User: This site on a Sphingomonas PIN domain nuclease, part of a toxin-antitoxin system, mixes acidic side chains, exposed backbone and hydrophobic patches. How can a 63-residue minibinder cover the greasy parts while compensating polar groups for the water they lose?

The target is MKLLIDTHVAIWWALGNEKLSLQGRALIGDPGNDISVSIATLWEIAVKNALQRSEPIGVSVDTAARLMDEAGFDVLAIERRHLLAIERLPLHHRDPFDRMLVAQAAVDGYRLVTHDRALAAYGDHVLLV

The starting binder is NEIKKLIKMLMELLESGDTEKFYELLKVVKEKLKTSDDIDSKERKYLQRMVTQMVREMKKKQQ

This is the structural model for those sequences.
Amino acid sequence: MKLLIDTHVAIWWALGNEKLSLQGRALIGDPGNDISVSIATLWEIAVKNALQRSEPIGVSVDTAARLMDEAGFDVLAIERRHLLAIERLPLHHRDPFDRMLVAQAAVDGYRLVTHDRALAAYGDHVLLV
Amino acid sequence: NEIKKLIKMLMELLESGDTEKFYELLKVVKEKLKTSDDIDSKERKYLQRMVTQMVREMKKKQQ
């Protein structure tokens, strides 16, 4: 399967954080799956670390990028088609970073792997872990 | 092939708990994964995920 993993799933897996479920670990560890992260994840880390008013991610952008590269994750760019899709995305969730991930997954044929149960409203291509 | 042999050695060091030799070999394995022509892109990415998991397991043993 083509998997797009969200920011928390990616960081938890890379750091071995036990908050990542056994199902999430099994999905990422499966040799049959292609694992991607969005550039939007690195953007979210940069924004949240710079603002210091929200919960910090706990790693720098450079550290996160290096961890994802070392893990063999592909990094998806944001393209115009993804931006167009966001305008039509139902308002089940307001977080712009999560909305971008949902849009990229829907447009490019990924299964979105997330711990956020609210994103399940977007459809069967959302895998709750 | 050579990268798979090195990863097997890394696993043995993980199981024995030889932290110093594990991290020394890990540097070699990471470089080989980036530069090796012996494996295709999909296998390389899978092996990178395996190695990342071994590092997490070694860190758990150190706690």
């Amino acid at each position: 399967m083509k998997l797009l993993i969200d920011t928390h799933v990616a960081i938890w897996w890379a750091l071995g954080n036990e908050k990542l479920s056994l199902q999430g670990r099994a999905l990422i560890g499966d040799p049959g799956n292609d694992i991607s992260v969005s550039i939007a994840t690195l953007w979210e880390i940069a924004v949240k670390n710079a603002l210091q008013r929200s919960e910090p991610i706990g790693v720098s952008v450079d550290t996160a990028a290096r961890l994802m590269d070392e893990a063999g994750f592909d990094v998806l760019a944001i393209e115009r088609r993804h931006l167009l899709a966001i305008e039509r995305l139902p308002l089940h969730h307001r977080d712009p970073f999560d909305r971008m991930l949902v849009a990229q997954a829907a447009v490019d044929g990924y299964r979105l792997v997330t711990h956020d149960r609210a994103l399940a409203a977007y459809g069967d291509h959302v895998l709750l872990v | 092939n050579e990268i798979k042999k090195l990863i097997k050695m890394l696993m043995e060091l993980l199981e024995s708990g030889d932290t110093e030799k594990f991290y020394e070999l890990l540097k070699v394995v990471k470089e080989k994964l980036k530069t090796s022509d012996d494996i295709d892109s999909k296998e390389r990415k899978y092996l990178q995920r395996m190695v990342t998991q071994m590092v997490r397991e070694m860190k758990k043993k150190q706690q």

Reply: We can compare each variant with the template, meaning the best design so far. All structures and binding effects here are computed, not measured.

User: Binder Arg49 hydrogen-bonds to the backbone of target Ile28, Asp30 and Asn33, and rests against Ile28, Ile35 and Phe73. Judge glutamate in place of Arg49: does binding drop?

Reply: Yes, predicted binding drops, and no reliable pose emerges. Glutamate cannot donate hydrogen bonds to backbone carbonyls, and its charge probably suits this acidic surface poorly.

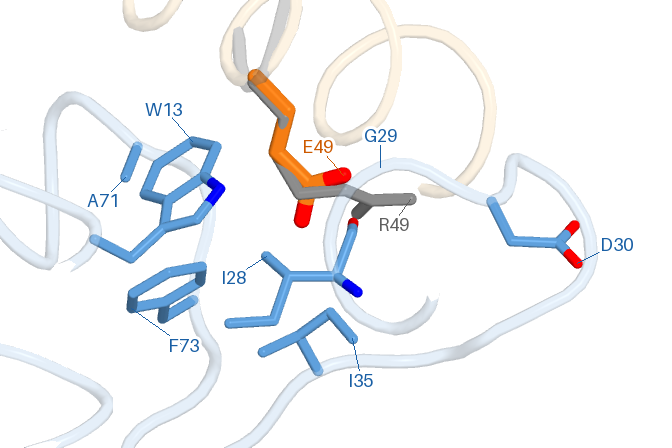
Glutamate (orange) in place of Arg49 (gray), overlaid on the template's pose near target Ile28, Asp30 and Phe73 (blue). Throughout, dashed lines are the polar contacts of just the one model drawn; the text follows the consensus of the predictions, so the two can differ.

User: Binder Tyr46 lies against target Pro31. How's binding affected by tryptophan in place of Tyr46?

Reply: Hardly at all in the prediction, so tyrosine stays. Tryptophan keeps the proline contact and adds a hydrogen bond to the target's Gly29 backbone. Either ring seems to cover the proline adequately.

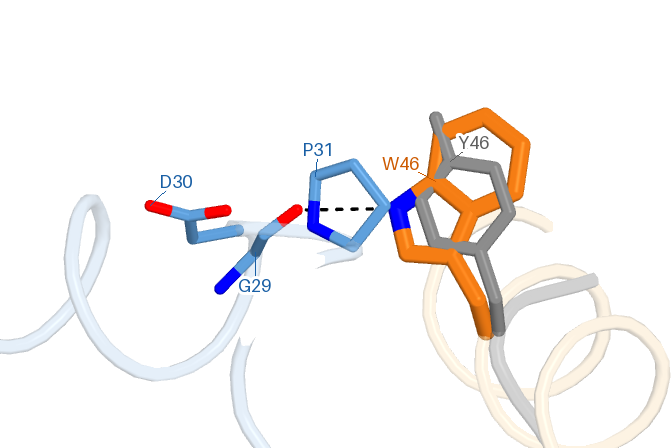
Tryptophan in place of Tyr46, beside target Gly29 and Pro31.

User: Binder Lys42 forms a salt bridge with target Asp34. Does asparagine in place of Lys42 outperform the template?

Reply: No, it is predicted to underperform. Its placement is uncertain, but a short, neutral amide presumably forfeits the charge pairing.

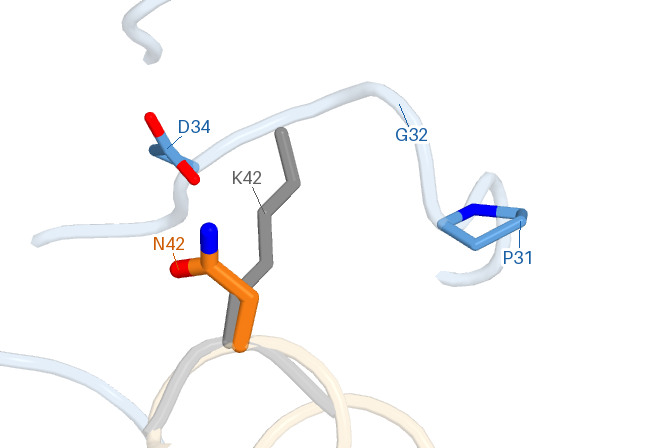
Asparagine in place of Lys42, near target Gly32 and Asp34.

User: Back to the binder arginine that bonds to target backbone: tell me what tryptophan in place of Arg49 does to affinity.

Reply: It lowers predicted affinity, leaving no dependable pose. The indole offers hydrophobic surface but probably cannot reproduce arginine's spread of hydrogen bonds.

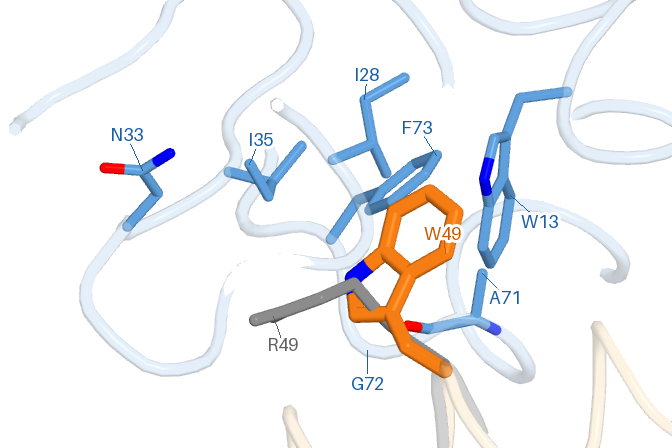
Tryptophan in place of Arg49, overlaid on the template's pose near target Ile28, Ile35 and Phe73.

User: Lys30, on the binder's second helix, touches target Glu70 and pairs with its charge. Would arginine in place of Lys30 bind better or worse?

Reply: Better, as modelled, and this becomes the template. Arginine keeps both interactions, while binder Lys42 now touches target Gly32 and hydrogen-bonds to its backbone. The broader guanidinium may seat the binder more favorably.

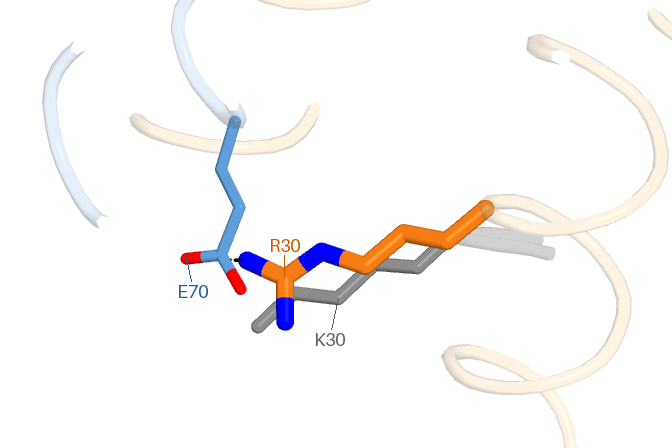
Arginine in place of Lys30, beside target Glu70.

User: Binder Gln48 sits against target Ala71 and Gly72. Is it correct that isoleucine in place of Gln48 outperforms the template?

Reply: No, predicted binding is far worse, with no trustworthy pose. A nonpolar side chain branched near its base may fit badly so close to the target's backbone.

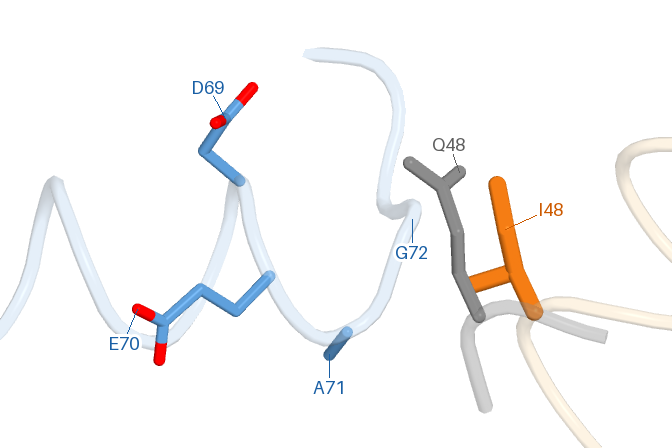
Isoleucine in place of Gln48, near target Ala71 and Gly72.

User: Binder Arg30 pairs with target Glu70, and Gln48 meets target Ala71 and Gly72. Binder Arg56 bonds to the target's Trp13 backbone and touches Ala14, Leu15 and Gly16. Judge isoleucine in place of Arg30, histidine in place of Gln48 and glutamine in place of Arg56 together: does binding drop?

Reply: Yes, computed binding drops sharply, and the pose is unresolved. Losing the salt bridge may contribute, but no single substitution can be blamed.

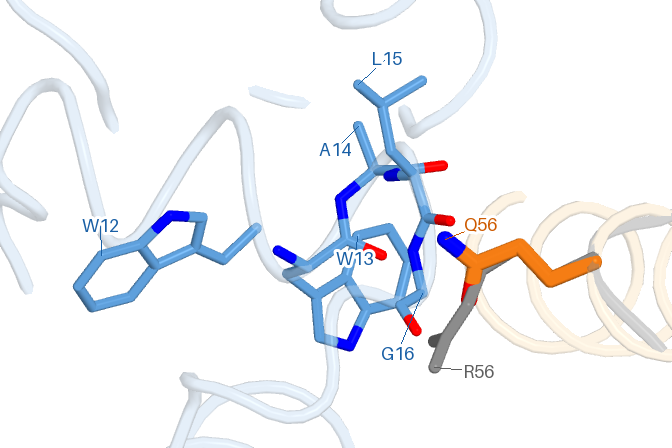
Glutamine in place of Arg56, overlaid on the template's pose near target Trp13 through Gly16.

User: How's binding affected by asparagine in place of Arg56 alone, where the arginine meets target Trp13 through Gly16?

Reply: Very positively, by prediction, making this the template. Asparagine hydrogen-bonds to the backbone of target Trp13 and Ala14 while still touching Leu15 and Gly16. Binder Thr52 also reaches target Ala14, and binder Lys60 gains a salt bridge with target Glu18. The compact amide probably lets the binder's third helix settle closer.

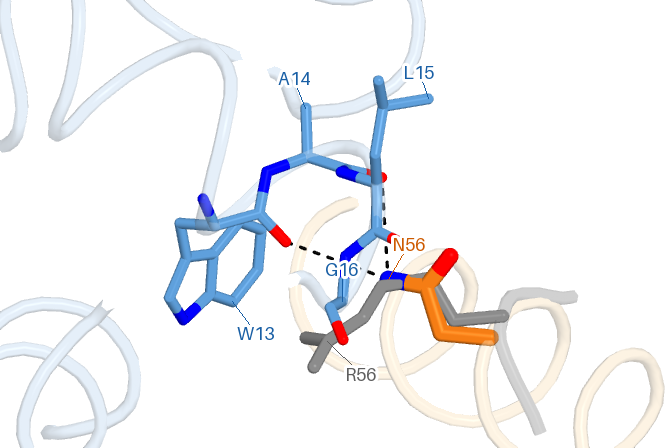
Asparagine in place of Arg56, beside target Trp13 through Gly16.

User: Binder Thr52 now touches target Trp13 and Ala14. Does valine in place of Thr52 outperform the template?

Reply: No, they are predicted to perform alike, so the template stands. The similarly shaped valine adds contact with target Ala71, but binder Arg30 and Lys45 lose their packing against target Glu70 and Asp74, respectively. These changes may cancel.

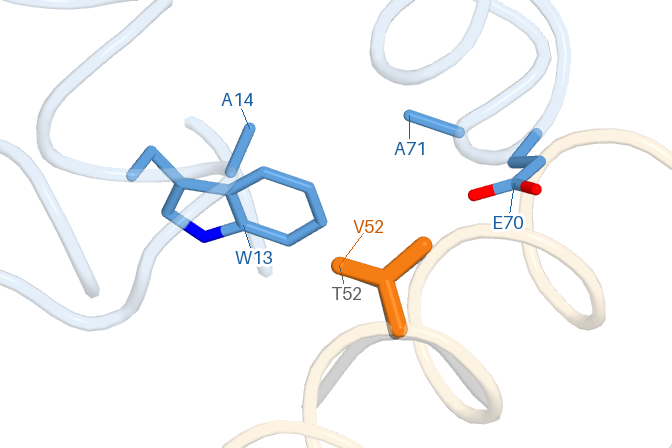
Valine in place of Thr52, near target Trp13, Ala14 and Ala71.

User: Met9, in the binder's first helix, has no lasting target contact. Tell me what glutamate in place of Met9 does to affinity.

Reply: It leaves predicted affinity about unchanged and is not kept. Glutamate also stays off the target, which likely explains why.

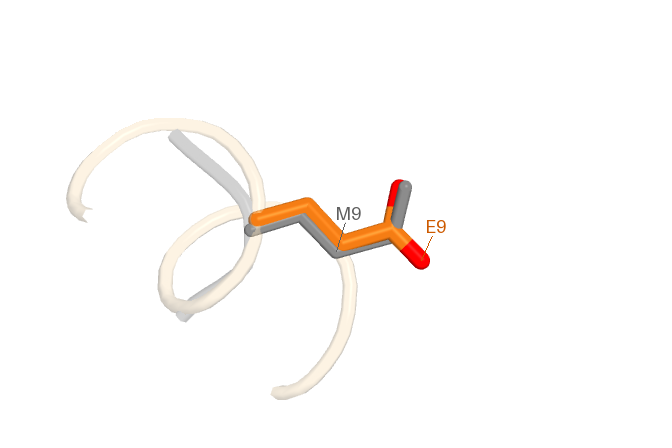
Glutamate in place of Met9, with no target residue nearby.

User: Binder Gly17 lies in a loop off the interface. Would aspartate in place of Gly17 bind better or worse?

Reply: Neither; modelled binding is about the same, and glycine stays. The new charge finds no partner and is probably too distant to matter.

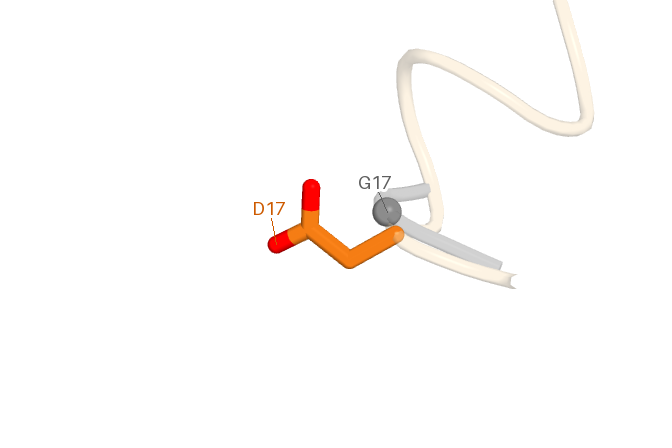
Aspartate in place of Gly17, with no target residue nearby.

User: Binder Lys45 touches target Gly72 and Asp74, forming a salt bridge with the latter. Is it correct that serine in place of Lys45 outperforms the template?

Reply: No, predicted binding is on par, so lysine remains. Serine hydrogen-bonds to the target's Gly72 backbone, and binder Lys34 picks up a salt bridge with target Asp69, perhaps offsetting the lost pair.

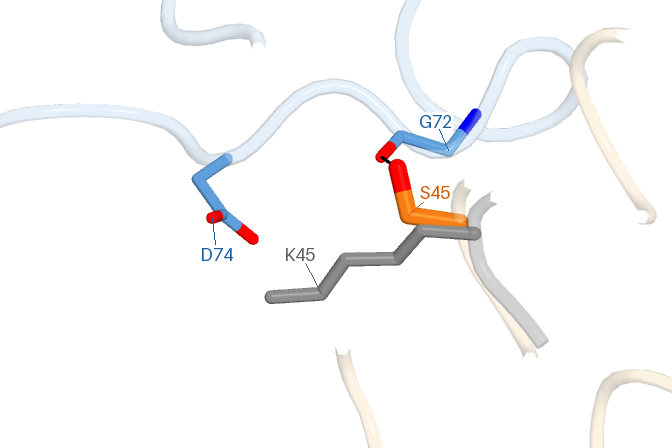
Serine in place of Lys45, beside target Gly72 and Asp74.

User: Judge leucine in place of Lys42, the binder's partner for target Asp34: does binding drop?

Reply: Yes, predicted binding drops steeply, without a credible pose. Both asparagine and leucine fall short here, suggesting that the positive charge matters.

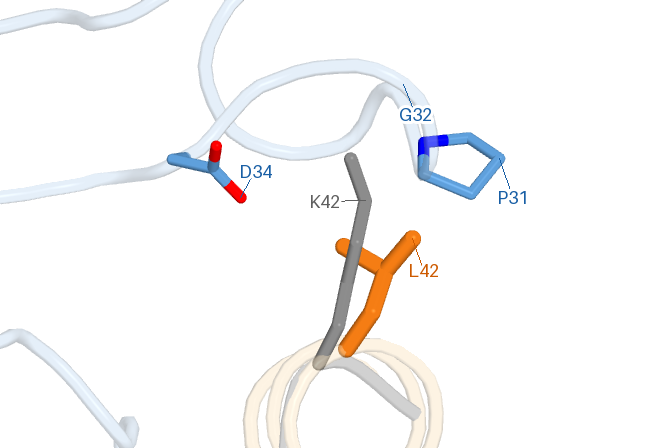
Leucine in place of Lys42, overlaid on the template's pose near target Gly32 and Asp34.

User: Binder Arg49 retains its backbone bonds and now lies against target Trp13 as well as Ile28, Ile35 and Phe73. How's binding affected by methionine in place of Arg49?

Reply: Very negatively, in the prediction, and its contacts cannot be assigned reliably. Methionine resembles arginine's flexible stem but lacks its hydrogen-bonding tip, so hydrophobic contact alone seems insufficient.

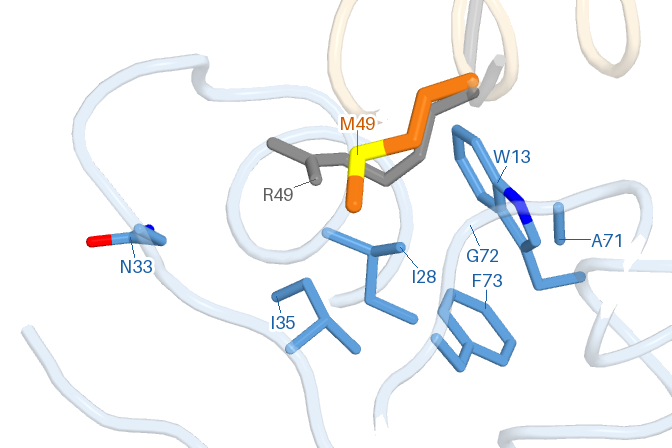
Methionine in place of Arg49, near target Trp13, Ile28, Ile35 and Phe73.

User: Binder Lys42 pairs with target Asp34, Arg49 holds target backbone, and Gln53 touches target Trp13. Does a variant with methionine in place of Lys42, lysine in place of Arg49 and glutamate in place of Gln53 outperform the template?

Reply: No, it is predicted to underperform by a wide margin, with no settled pose. Earlier variants cast suspicion on positions 42 and 49, but this combination cannot show whether lysine alone could replace arginine.

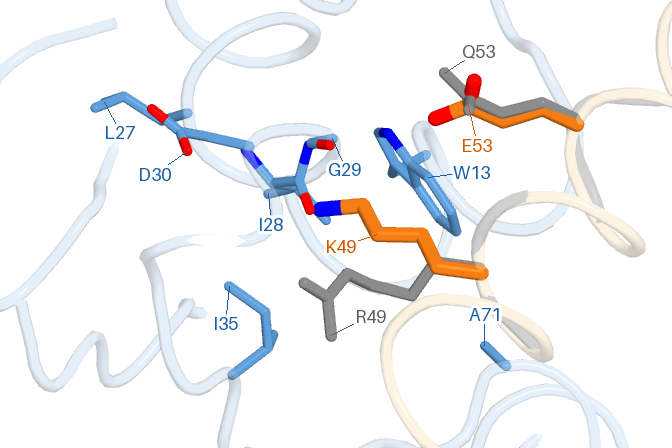
Lysine in place of Arg49 and glutamate in place of Gln53, overlaid on the template's pose near target Trp13, Ile28 and Asp30.

User: Binder Thr19, in the second helix, and Ser36, in a loop, make no lasting target contact, while Thr52 meets target Trp13 and Ala14. Tell me what alanine in place of Thr19, valine in place of Ser36 and valine in place of Thr52 do to affinity.

Reply: Together they raise predicted affinity, and all three enter the template. Binder Val52 adds target Ala71, and binder Gln48 gains a hydrogen bond to the target's Asp69 backbone. Binder Arg30 and Lys45 lose packing against their acidic partners but keep the salt bridges.

Valine at 52 is neutral alone, so the gain seems to require at least one of the other substitutions. Neither Ala19 nor Val36 engages the target, and the contacts do not explain their role.

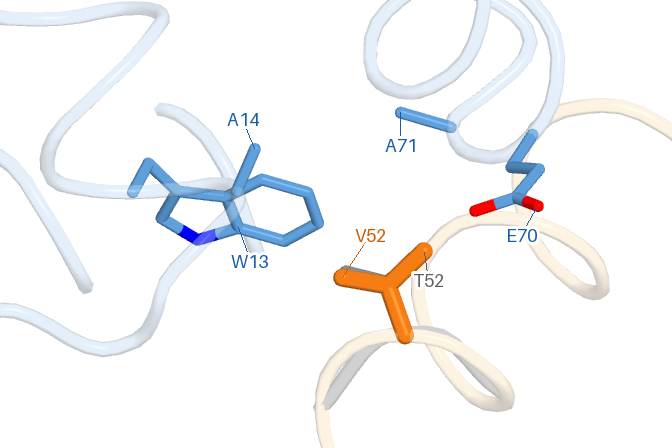
Valine in place of Thr52, near target Trp13, Ala14 and Ala71.

User: Binder Phe22 is off the interface, Arg30 pairs with target Glu70, and Gln53 rests on target Trp13. Would a variant with threonine in place of Phe22, glutamine in place of Arg30 and glutamate in place of Gln53 bind better or worse?

Reply: Worse than the template, as computed. Gln30 only grazes target Glu70, while Glu53 still meets target Trp13. Binder Gln48 loses its backbone bond, and binder Asn56 loses contact with target Leu15. The missing salt bridge is a plausible cause, though added negative charge or altered packing within the binder could contribute.

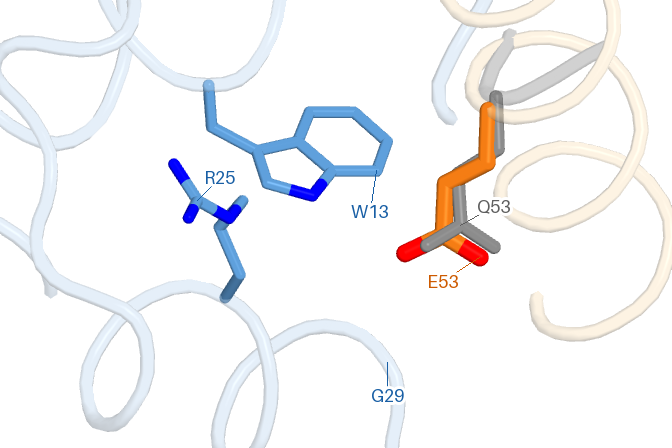
Glutamate in place of Gln53, near target Trp13, Arg25 and Gly29.

User: Glu12, in the binder's first helix, has no regular target partner. Is it correct that glutamine in place of Glu12 outperforms the template?

Reply: No, expected binding is on par, and glutamate stays. Glutamine makes no lasting contact either, so this charge appears unimportant to the interface.

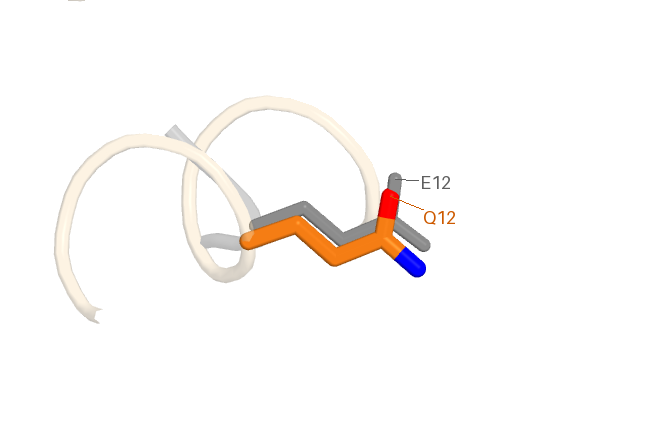
Glutamine in place of Glu12, with no target residue nearby.

User: Binder Gln48 bonds to the target's Asp69 backbone and touches Ala71 and Gly72. Judge lysine in place of Gln48: does binding drop?

Reply: No, predicted binding holds steady, and the template is unchanged. Lysine keeps only the Gly72 contact, but binder Arg30 and Val52 gain packing against target Glu70. Unlike isoleucine, lysine is flexible and polar at its tip, which may explain why it is tolerated.

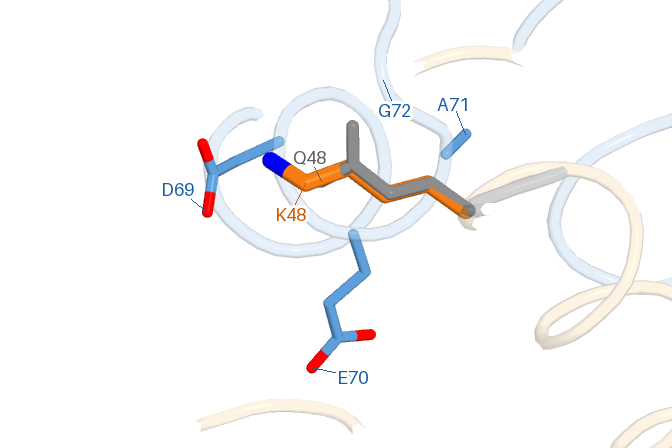
Lysine in place of Gln48, near target Asp69 through Gly72.

User: Which design comes out best overall?

Reply: The one with alanine in place of Thr19, arginine in place of Lys30, valine in place of Ser36, valine in place of Thr52 and asparagine in place of Arg56. It is predicted to bind far better than the start, with a confidently modelled interface.

Its sequence is NEIKKLIKMLMELLESGDAEKFYELLKVVREKLKTVDDIDSKERKYLQRMVVQMVNEMKKKQQ

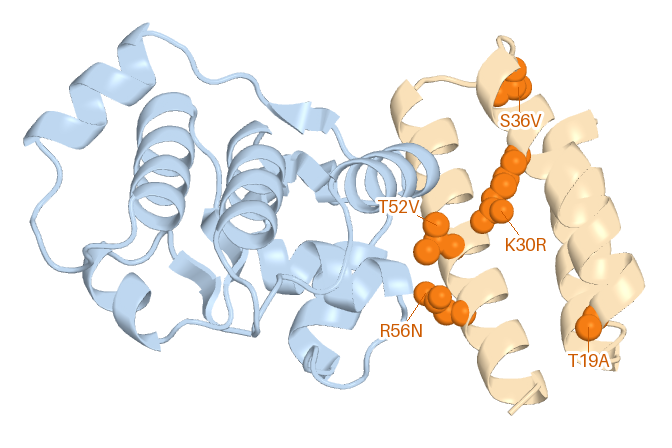
The final complex, with the target pale blue, the binder pale orange and the substituted side chains as orange spheres.

User: What does this target want from a binder?

Reply: The predictions favor a helix, here the third, that combines hydrogen bonds to target backbone with positive charges facing target acids. On the binder, they favor Arg49 for bonding to backbone while covering hydrophobic residues, Lys42 opposite target Asp34, and compact Asn56 beside target Ala14 through Gly16. From the second helix, arginine at 30 is preferred over lysine opposite target Glu70.

Around these, the modelled binder accepts an aromatic ring at 46, a flexible polar side chain at 48, and threonine or valine at 52. Its Gln53 covers target Trp13 and its Lys60 pairs with target Glu18, though neither is tested alone. The salt bridge from binder Lys45 appears replaceable.

The predictions argue against removing the charge at 42, trading Arg49 for an acidic or hydrophobic residue, or putting isoleucine at 48.